Interviewer: The target is an HPt domain-containing protein from Leeuwenhoekiella: MLNTMDAPNLLKIKEISGGMTDFEQEMLQIIKEELPEEIEQYHSNLEAKDFLKTAGDVHKLKHKISILNMKHGYETAVTYENELRAGRPTSAQDFEAVLNKMVVFVNQL

The starting nanobody, numbered sequentially along its chain, is: QLQLVESGGGLVQAGGSMRLSCAASRNVDFYLYGWHRQAPGKQRELVAKIFRRLTGYADSVKGRFTISRDNTKNTVYLQMNSLKVEDTAVYYCAADDLVDDEDYWGQGTQVTVSS

This is the structural model for those sequences.
């Protein structure tokens, strides 16, 4: 699907919150708190070329990508995680683009 | 295939307490768990949700019900205090795999609150 459907949004968070506004806001707060640390850990492990640890970091980040309803970004993360576990991380730039979209969105919440 | 089995229901007097358990066949970090209930002749309604450390409650049960989980036992609990006759329902445990959009449901446990 084309990238116009891949902008981060709150549709999935609202669906899973089921009208529980406090639950929705606390989920957003957890994402805001965790995302910078998870991204920093990802960059540190990638820079050290520890591809198995980096794959674990991508695994955590792809759940946030899914919760923010980024369907193409999630597929990119799955592919990239598999590449890292195989020692051949060729999708790193594509994944970085997904992270940048997510960070911009999260910072505006 | 996640399997959910509820237990702990039964008959209790108004003002009493009861704890429901939902045993899951495996534990996964990212599942959203919840309790729903359905009273006779009414629609099923959300009672409580738990995701990691987050909990949420329907207004009708806030302050009386507490959802919790024990990951070492793969079990989610609903502690129900200060029970009212209107809490009478079949209570269902549900889990949502937020990655694959798959929902799992238990078969339910009856809670009956007598005056």
């Amino acid at each position: 699907m084309l990238n116009t459907m891949d902008a981060p949004n709150l549709l999935k968070i609202k669906e899973i919150s089921g009208g529980m506004t406090d639950f929705e806001q606390e989920m957003l707060q957890i994402i805001k708190e965790e995302l910078p640390e998870e991204i920093e850990q990802y960059h540190s492990n990638l820079e050290a070329k520890d591809f198995l640890k980096t794959a674990g970091d991508v695994h955590k980040l792809k759940h946030k990508i899914s919760i923010l309803n980024m369907k193409h970004g999630y597929e990119t993360a799955v592919t990239y995680e598999n590449e890292l576990r195989a020692g051949r991380p060729t999708s790193a730039q594509d994944f970085e683009a997904v992270l940048n979209k997510m960070v911009v969105f999260v910072n505006q919440l | 295939q996640l399997q959910l089995v509820e237990s702990g229901g039964g008959l209790v007097q108004a003002g009493g307490s009861m704890r429901l358990s939902c045993a899951a066949s495996r534990n996964v970090d990212f599942y959203l768990y919840g309790w729903h209930r359905q009273a006779p002749g009414k629609q099923r309604e959300l009672v409580a949700k738990i995701f990691r450390r987050l909990t949420g409650y329907a207004d009708s049960v806030k302050g009386r019900f507490t959802i919790s989980r024990d990951n070492t036992k793969n079990t989610v609990y609903l502690q129900m205090n200060s029970l009212k006759v209107e809490d009478t329902a079949v209570y269902y445990c549900a889990a949502d795999d937020l990655v694959d959009d798959e929902d799992y449901w238990g078969q339910g446990t009856q809670v009956t609150v007598s005056s």

Designer: Every structure and outcome here reflects a model's prediction of the interface, not a laboratory measurement.

Interviewer: What do the binder substitutions Arg52Asn and Leu98Tyr do?

Designer: Arg52, in CDR2, forms a salt bridge with target Glu34 but sits near the like-charged Lys64. Leu98, in CDR3, touches target Ile16 and makes backbone hydrogen bonds to Lys12 and Ser66. Predicted binding is unchanged, so the parent sequence stays. Asn52 finds no steady partner, while Tyr98 adds packing against target Lys12 and Ile67, possibly compensating.

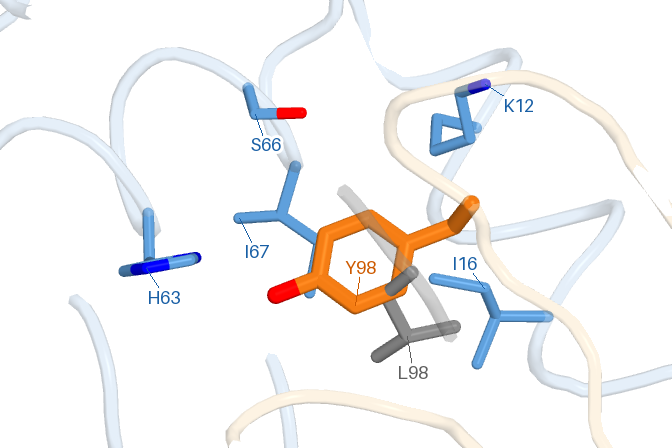
Leu98Tyr beside target Lys12, Ile16 and Ile67, with the old side chain gray, the new orange and target residues blue. Dashes in these pictures mark polar contacts in a single prediction; the text follows the consensus of the predictions, so the two can differ.

Interviewer: What about Lys49Trp, Arg53Leu and Tyr57Trp in CDR2?

Designer: Lys49 hydrogen-bonds to the target's Ile16 backbone and lies against Met20 and Phe23. Arg53 touches target Ile30, and Tyr57 grazes target Met20. The trial comes out level and is dropped. The binder sits differently, with Trp49 on target Phe23, which obscures the individual effects.

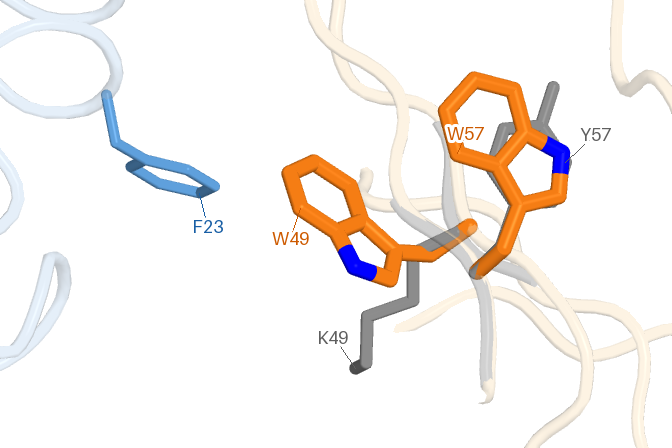
Lys49Trp and Tyr57Trp with target Phe23, the old binder overlaid on the new pose.

Interviewer: And Phe30Ala with Arg52Leu?

Designer: Phe30, in CDR1, rests on target His63, and Arg52 pairs with target Glu34. Predicted binding is reduced. Ala30 only brushes that histidine and Leu52 has no steady partner, so uncompensated contact losses may be responsible.

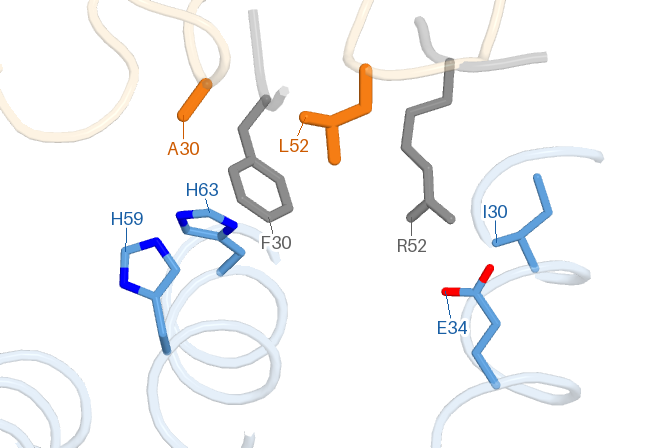
Phe30Ala and Arg52Leu with target Glu34 and His63.

Interviewer: How does Phe30Gln fare alone?

Designer: Replacing the ring on target His63 makes no appreciable difference in the prediction, and Phe30 stays. Glutamine keeps that packing, suggesting an aromatic ring is unnecessary.

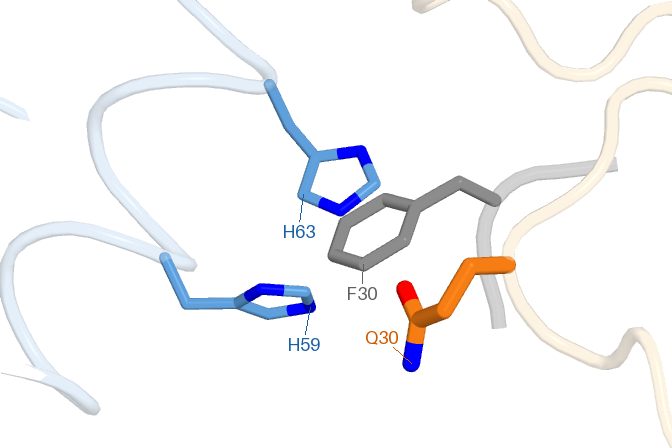
Phe30Gln with target His59 and His63.

Interviewer: What of Thr55Val and Asp101Glu?

Designer: Thr55, in CDR2, skims target Phe23 and Glu26, while Asp101, in CDR3, forms a salt bridge with target Lys12. Predicted binding holds steady, and neither is kept. Glu101 pairs with target Lys71 instead, apparently an even trade.

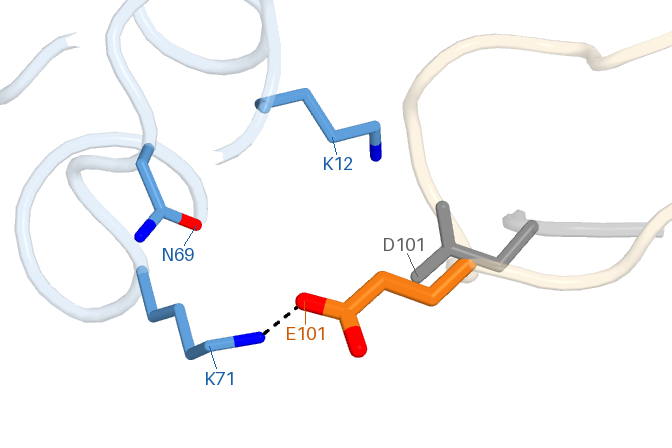
Asp101Glu with target Lys12 and Lys71.

Interviewer: And Arg53Val with Leu54Tyr?

Designer: Both original residues touch target Ile30, and Leu54 also meets target Phe23, Glu26 and Met27. The pair is predicted to destabilize the complex. Val53 loses contact, and Tyr54 retains only Ile30. The ring may be too bulky for this helical surface, though either substitution could be responsible.

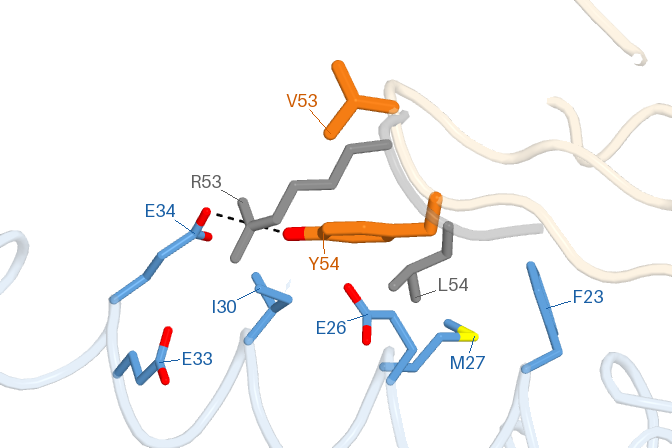
Leu54Tyr and Arg53Val with target Phe23, Glu26, Met27 and Ile30.

Interviewer: What about Leu54Val?

Designer: Leucine covers that same patch. Valine comes out ahead in the prediction and enters the parent sequence. It keeps the same partners, while binder Phe51 shifts from target Phe23 to Ile67. A shorter hydrophobic side chain may let CDR2 settle more comfortably.

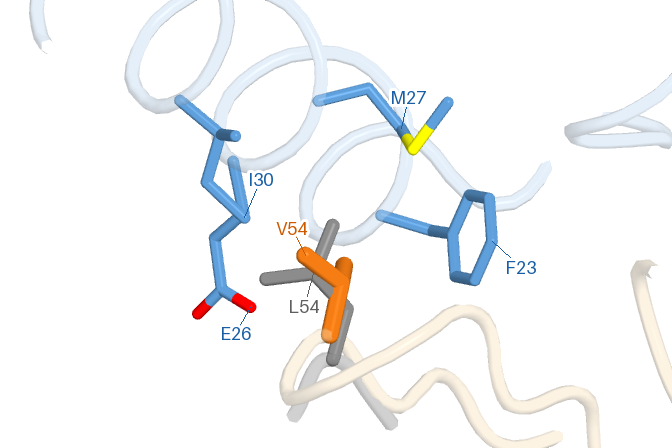
Leu54Val with target Phe23, Glu26, Met27 and Ile30.

Interviewer: How do Phe51Leu and Arg52Leu fare?

Designer: Phe51 touches target Met27 and Ile67, and Arg52 still pairs with target Glu34 near Lys64. Predicted binding is improved, and both carry forward. Leu51 meets target Ile16 and Met27, Leu52 grazes target Ile67, and binder Asp29 gains a hydrogen bond to target His59. Relieving charge repulsion may help, but Arg52Leu falls behind alongside Phe30Ala, so context seems to matter.

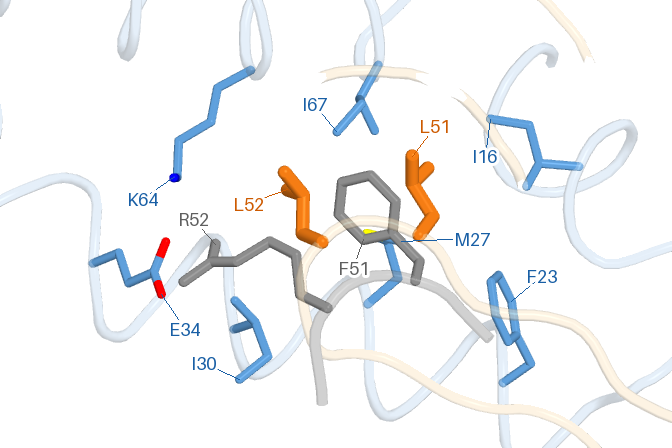
Phe51Leu and Arg52Leu with target Met27, Glu34, Lys64 and Ile67.

Interviewer: And Phe30Trp, Leu52Ile and Asp96Leu?

Designer: Phe30 now lies against target His63, Ser66 and Ile67, Leu52 grazes that isoleucine, and Asp96, in CDR3, has no steady partner. The prediction is a tie, leaving the parent sequence alone. Trp30 keeps only His63, Ile52 disengages and Leu96 brushes target Ile16, so the added bulk seems to offer little.

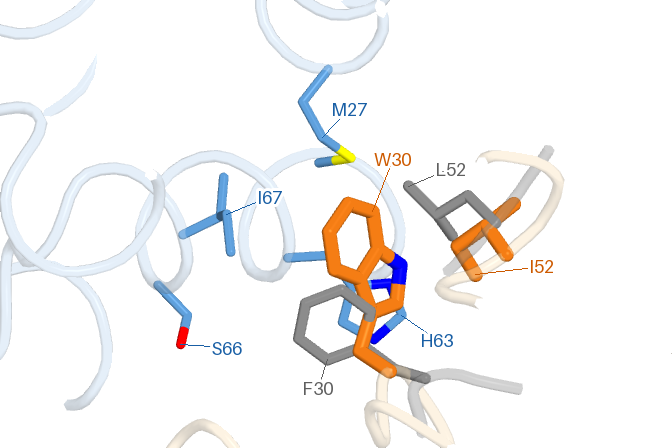
Phe30Trp and Leu52Ile with target His63, Ser66 and Ile67.

Interviewer: What does Val99Pro do?

Designer: Val99, in CDR3, rests on target Tyr74. Predicted binding is unchanged, and valine stays. Proline preserves that contact, which may suffice.

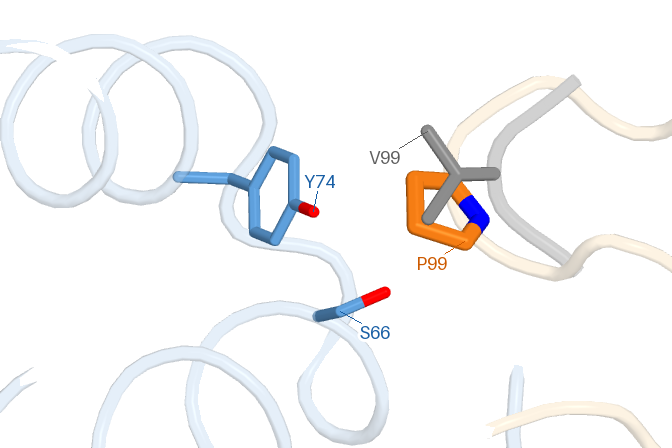
Val99Pro with target Ser66 and Tyr74.

Interviewer: What about Phe30Gly with Asp103Thr?

Designer: Phe30 covers target His63, Ser66 and Ile67, while Asp103, in CDR3, makes no lasting contact. The pair is predicted to stabilize the complex and is kept. Gly30 hardly reaches His63, but binder Asp29 now hydrogen-bonds to that histidine and packs against it, joined in packing by binder Leu52. Removing the ring may make room for them. Thr103 has no steady partner, though an indirect contribution remains possible.

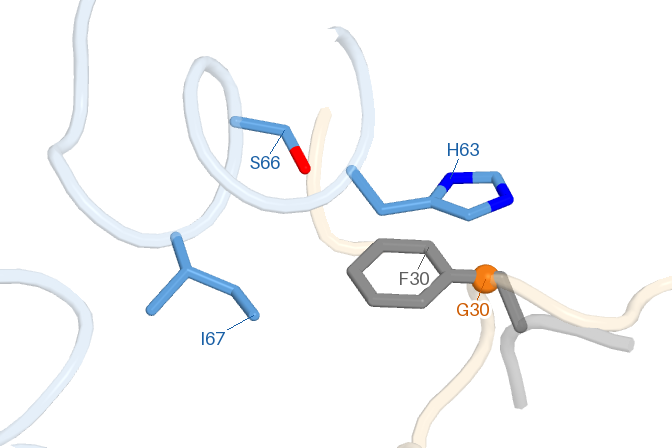
Phe30Gly with target His63, Ser66 and Ile67.

Interviewer: And Lys49Ala?

Designer: Lys49 now hydrogen-bonds to the target backbone at Ile16 and Ser17 and lies along Met20 and Phe23. Alanine comes out behind in the prediction. It loses those bonds and barely reaches the hydrophobic pair. Lysine probably suits this helix end because its amine reaches backbone carbonyls while its long stem packs.

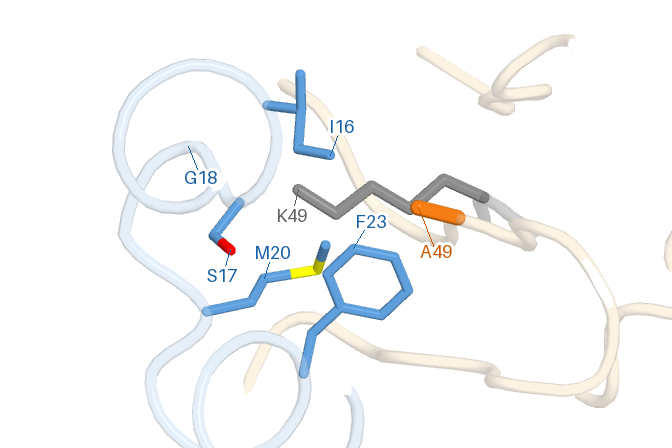
Lys49Ala with target Ile16, Ser17, Met20 and Phe23.

Interviewer: How about Gly30Trp and Leu32Tyr in CDR1?

Designer: Gly30 skims target His63, and Leu32 touches target Ile16. Predicted binding is sharply reduced. Trp30 meets target His59 and His63, and Tyr32 keeps its partner, but binder Lys49 loses target Ser17 and Met20. The larger rings may push the binder out of position.

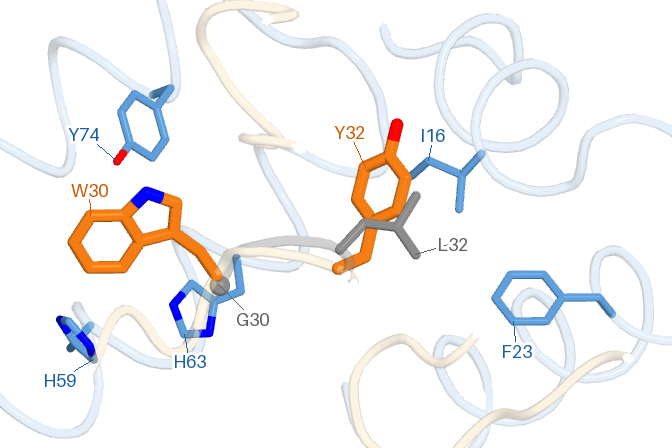
Leu32Tyr and Gly30Trp with target Ile16, His59 and His63.

Interviewer: And Lys49Gln with Gly56Ile?

Designer: Lys49 holds the target backbone, while Gly56, also in CDR2, grazes target Met20 and Phe23. This is predicted to destabilize the complex greatly. Ile56 packs against both, but Gln49 disengages, and binder Lys62 loses its salt bridge to target Asp22. Losing Lys49 probably hurts again, perhaps compounded by crowding at 56.

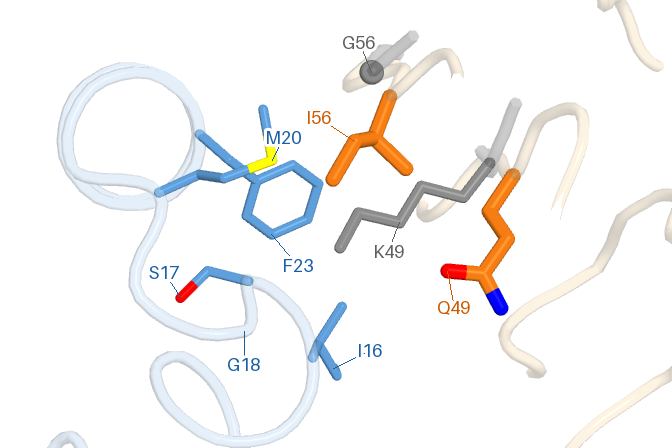
Lys49Gln and Gly56Ile with target Ile16, Ser17, Met20 and Phe23.

Interviewer: What does Leu98Arg do?

Designer: Leu98 packs against target Lys12 and bonds to it through the backbone. Predicted binding is reduced. Arg98 keeps that bond and adds one to target Ser66, but binder Asp101 loses its salt bridge with Lys12. The added positive charge may disturb that pairing.

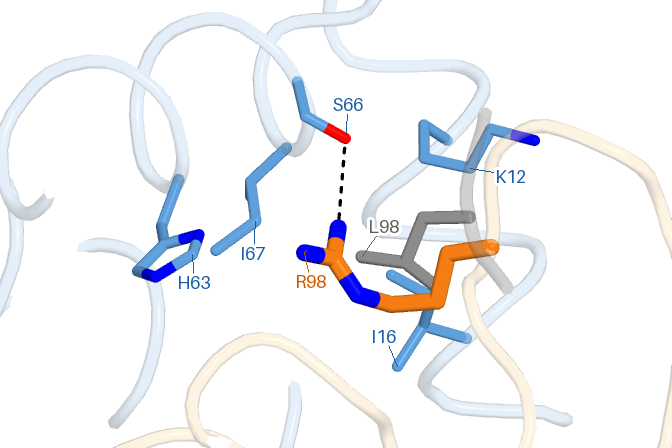
Leu98Arg with target Lys12, Ile16 and Ser66.

Interviewer: What of Tyr31His, Tyr33Val and Asp96Leu?

Designer: Neither CDR1 tyrosine steadily touches the target, nor does Asp96. The combination comes out ahead in the prediction and becomes the parent sequence. Only Leu96 even brushes the target, at Ile16, so direct contacts don't explain it. The loops may resettle, since binder Leu98 gains packing against target Ser66 and Ile67, and binder Val99 gains a backbone hydrogen bond to target Lys71.

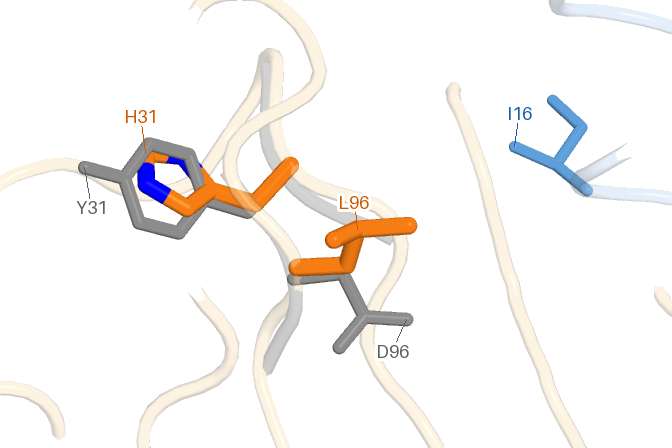
Asp96Leu and Tyr31His with target Ile16.

Interviewer: And Gly30Trp, Leu32Tyr and Val99Asp?

Designer: Gly30 grazes target His63, Leu32 meets target Ile16, and Val99 engages target Lys71 and Tyr74. The trial falls far behind in the prediction. Trp30 and Asp99 make new hydrogen bonds, yet binder Leu51 and Leu98 lose packing. The recurring CDR1 pair is the likely cause, though neither member is isolated.

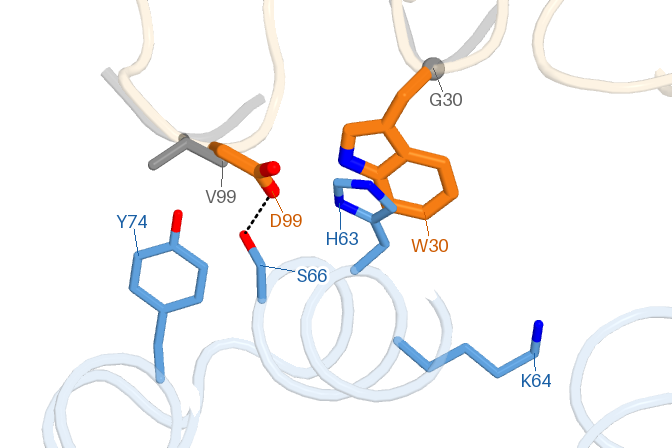
Val99Asp and Gly30Trp with target His63, Ser66 and Tyr74, the old binder overlaid on the new pose.

Interviewer: How do Gly56Glu and Tyr57Ala fare?

Designer: Both original residues skim target Met20, and Gly56 also grazes target Phe23. Predicted binding is reduced. Glu56 presses against both, Ala57 has no steady contact, and binder Lys49 loses Met20. A carboxylate may be unwelcome on this hydrophobic patch.

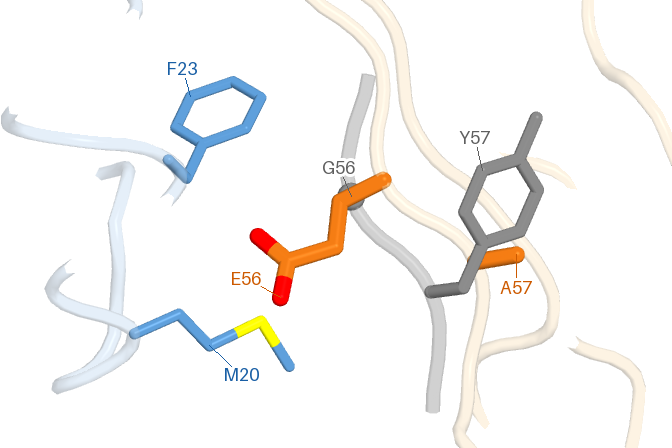
Gly56Glu and Tyr57Ala with target Met20 and Phe23.

Interviewer: And Leu52Arg with Val54Ile?

Designer: Leu52 rests on target Ile67, and Val54 on target Phe23, Glu26, Met27 and Ile30. The pair is predicted to destabilize the complex severely. Ile54 keeps those partners and Arg52 regains target Glu34, but binder Asp29 loses target His59 and His63. Repulsion from target Lys64, extra bulk at 54, or both may outweigh the salt bridge.

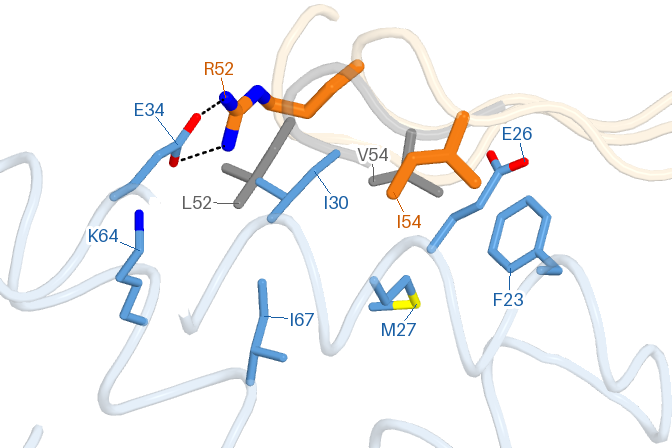
Val54Ile and Leu52Arg with target Phe23, Ile30, Glu34 and Lys64.

Interviewer: Which design is best overall?

Designer: It carries Phe30Gly, Tyr31His, Tyr33Val, Phe51Leu, Arg52Leu, Leu54Val, Asp96Leu and Asp103Thr. Predicted binding is greatly improved over the start, and the interface is modelled with confidence. Its sequence is: QLQLVESGGGLVQAGGSMRLSCAASRNVDGHLVGWHRQAPGKQRELVAKILLRVTGYADSVKGRFTISRDNTKNTVYLQMNSLKVEDTAVYYCAALDLVDDETYWGQGTQVTVSS

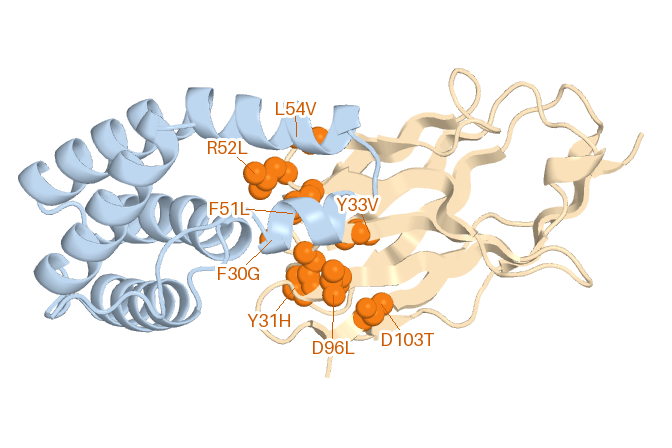
The final complex, with the target pale blue, the binder pale orange and substituted side chains as orange spheres.

Interviewer: What does this target want from a binder?

Designer: The predictions favor modest aliphatic side chains in CDR2: Val54 against the target helix from Phe23 to Ile30, and Leu51 and Leu52 near target Ile67. They favor Lys49 bonding to the target backbone at Ile16 and Ser17, and the best design pairs Arg53 with target Glu33 and Glu34.

In CDR1, they favor Asp29 bonding to target His59 and His63, glycine beside it, and Leu32 on target Ile16. In CDR3, nonpolar Leu98 and Val99 cover target Ile67 and Tyr74, while Asp101 pairs with target Lys12.

They disfavor removing binder Lys49 or placing arginine at 98. Combined substitutions also argue, less directly, against large rings at both 30 and 32, bulk at 54 or 56, and arginine at 52, even when these bring new contacts.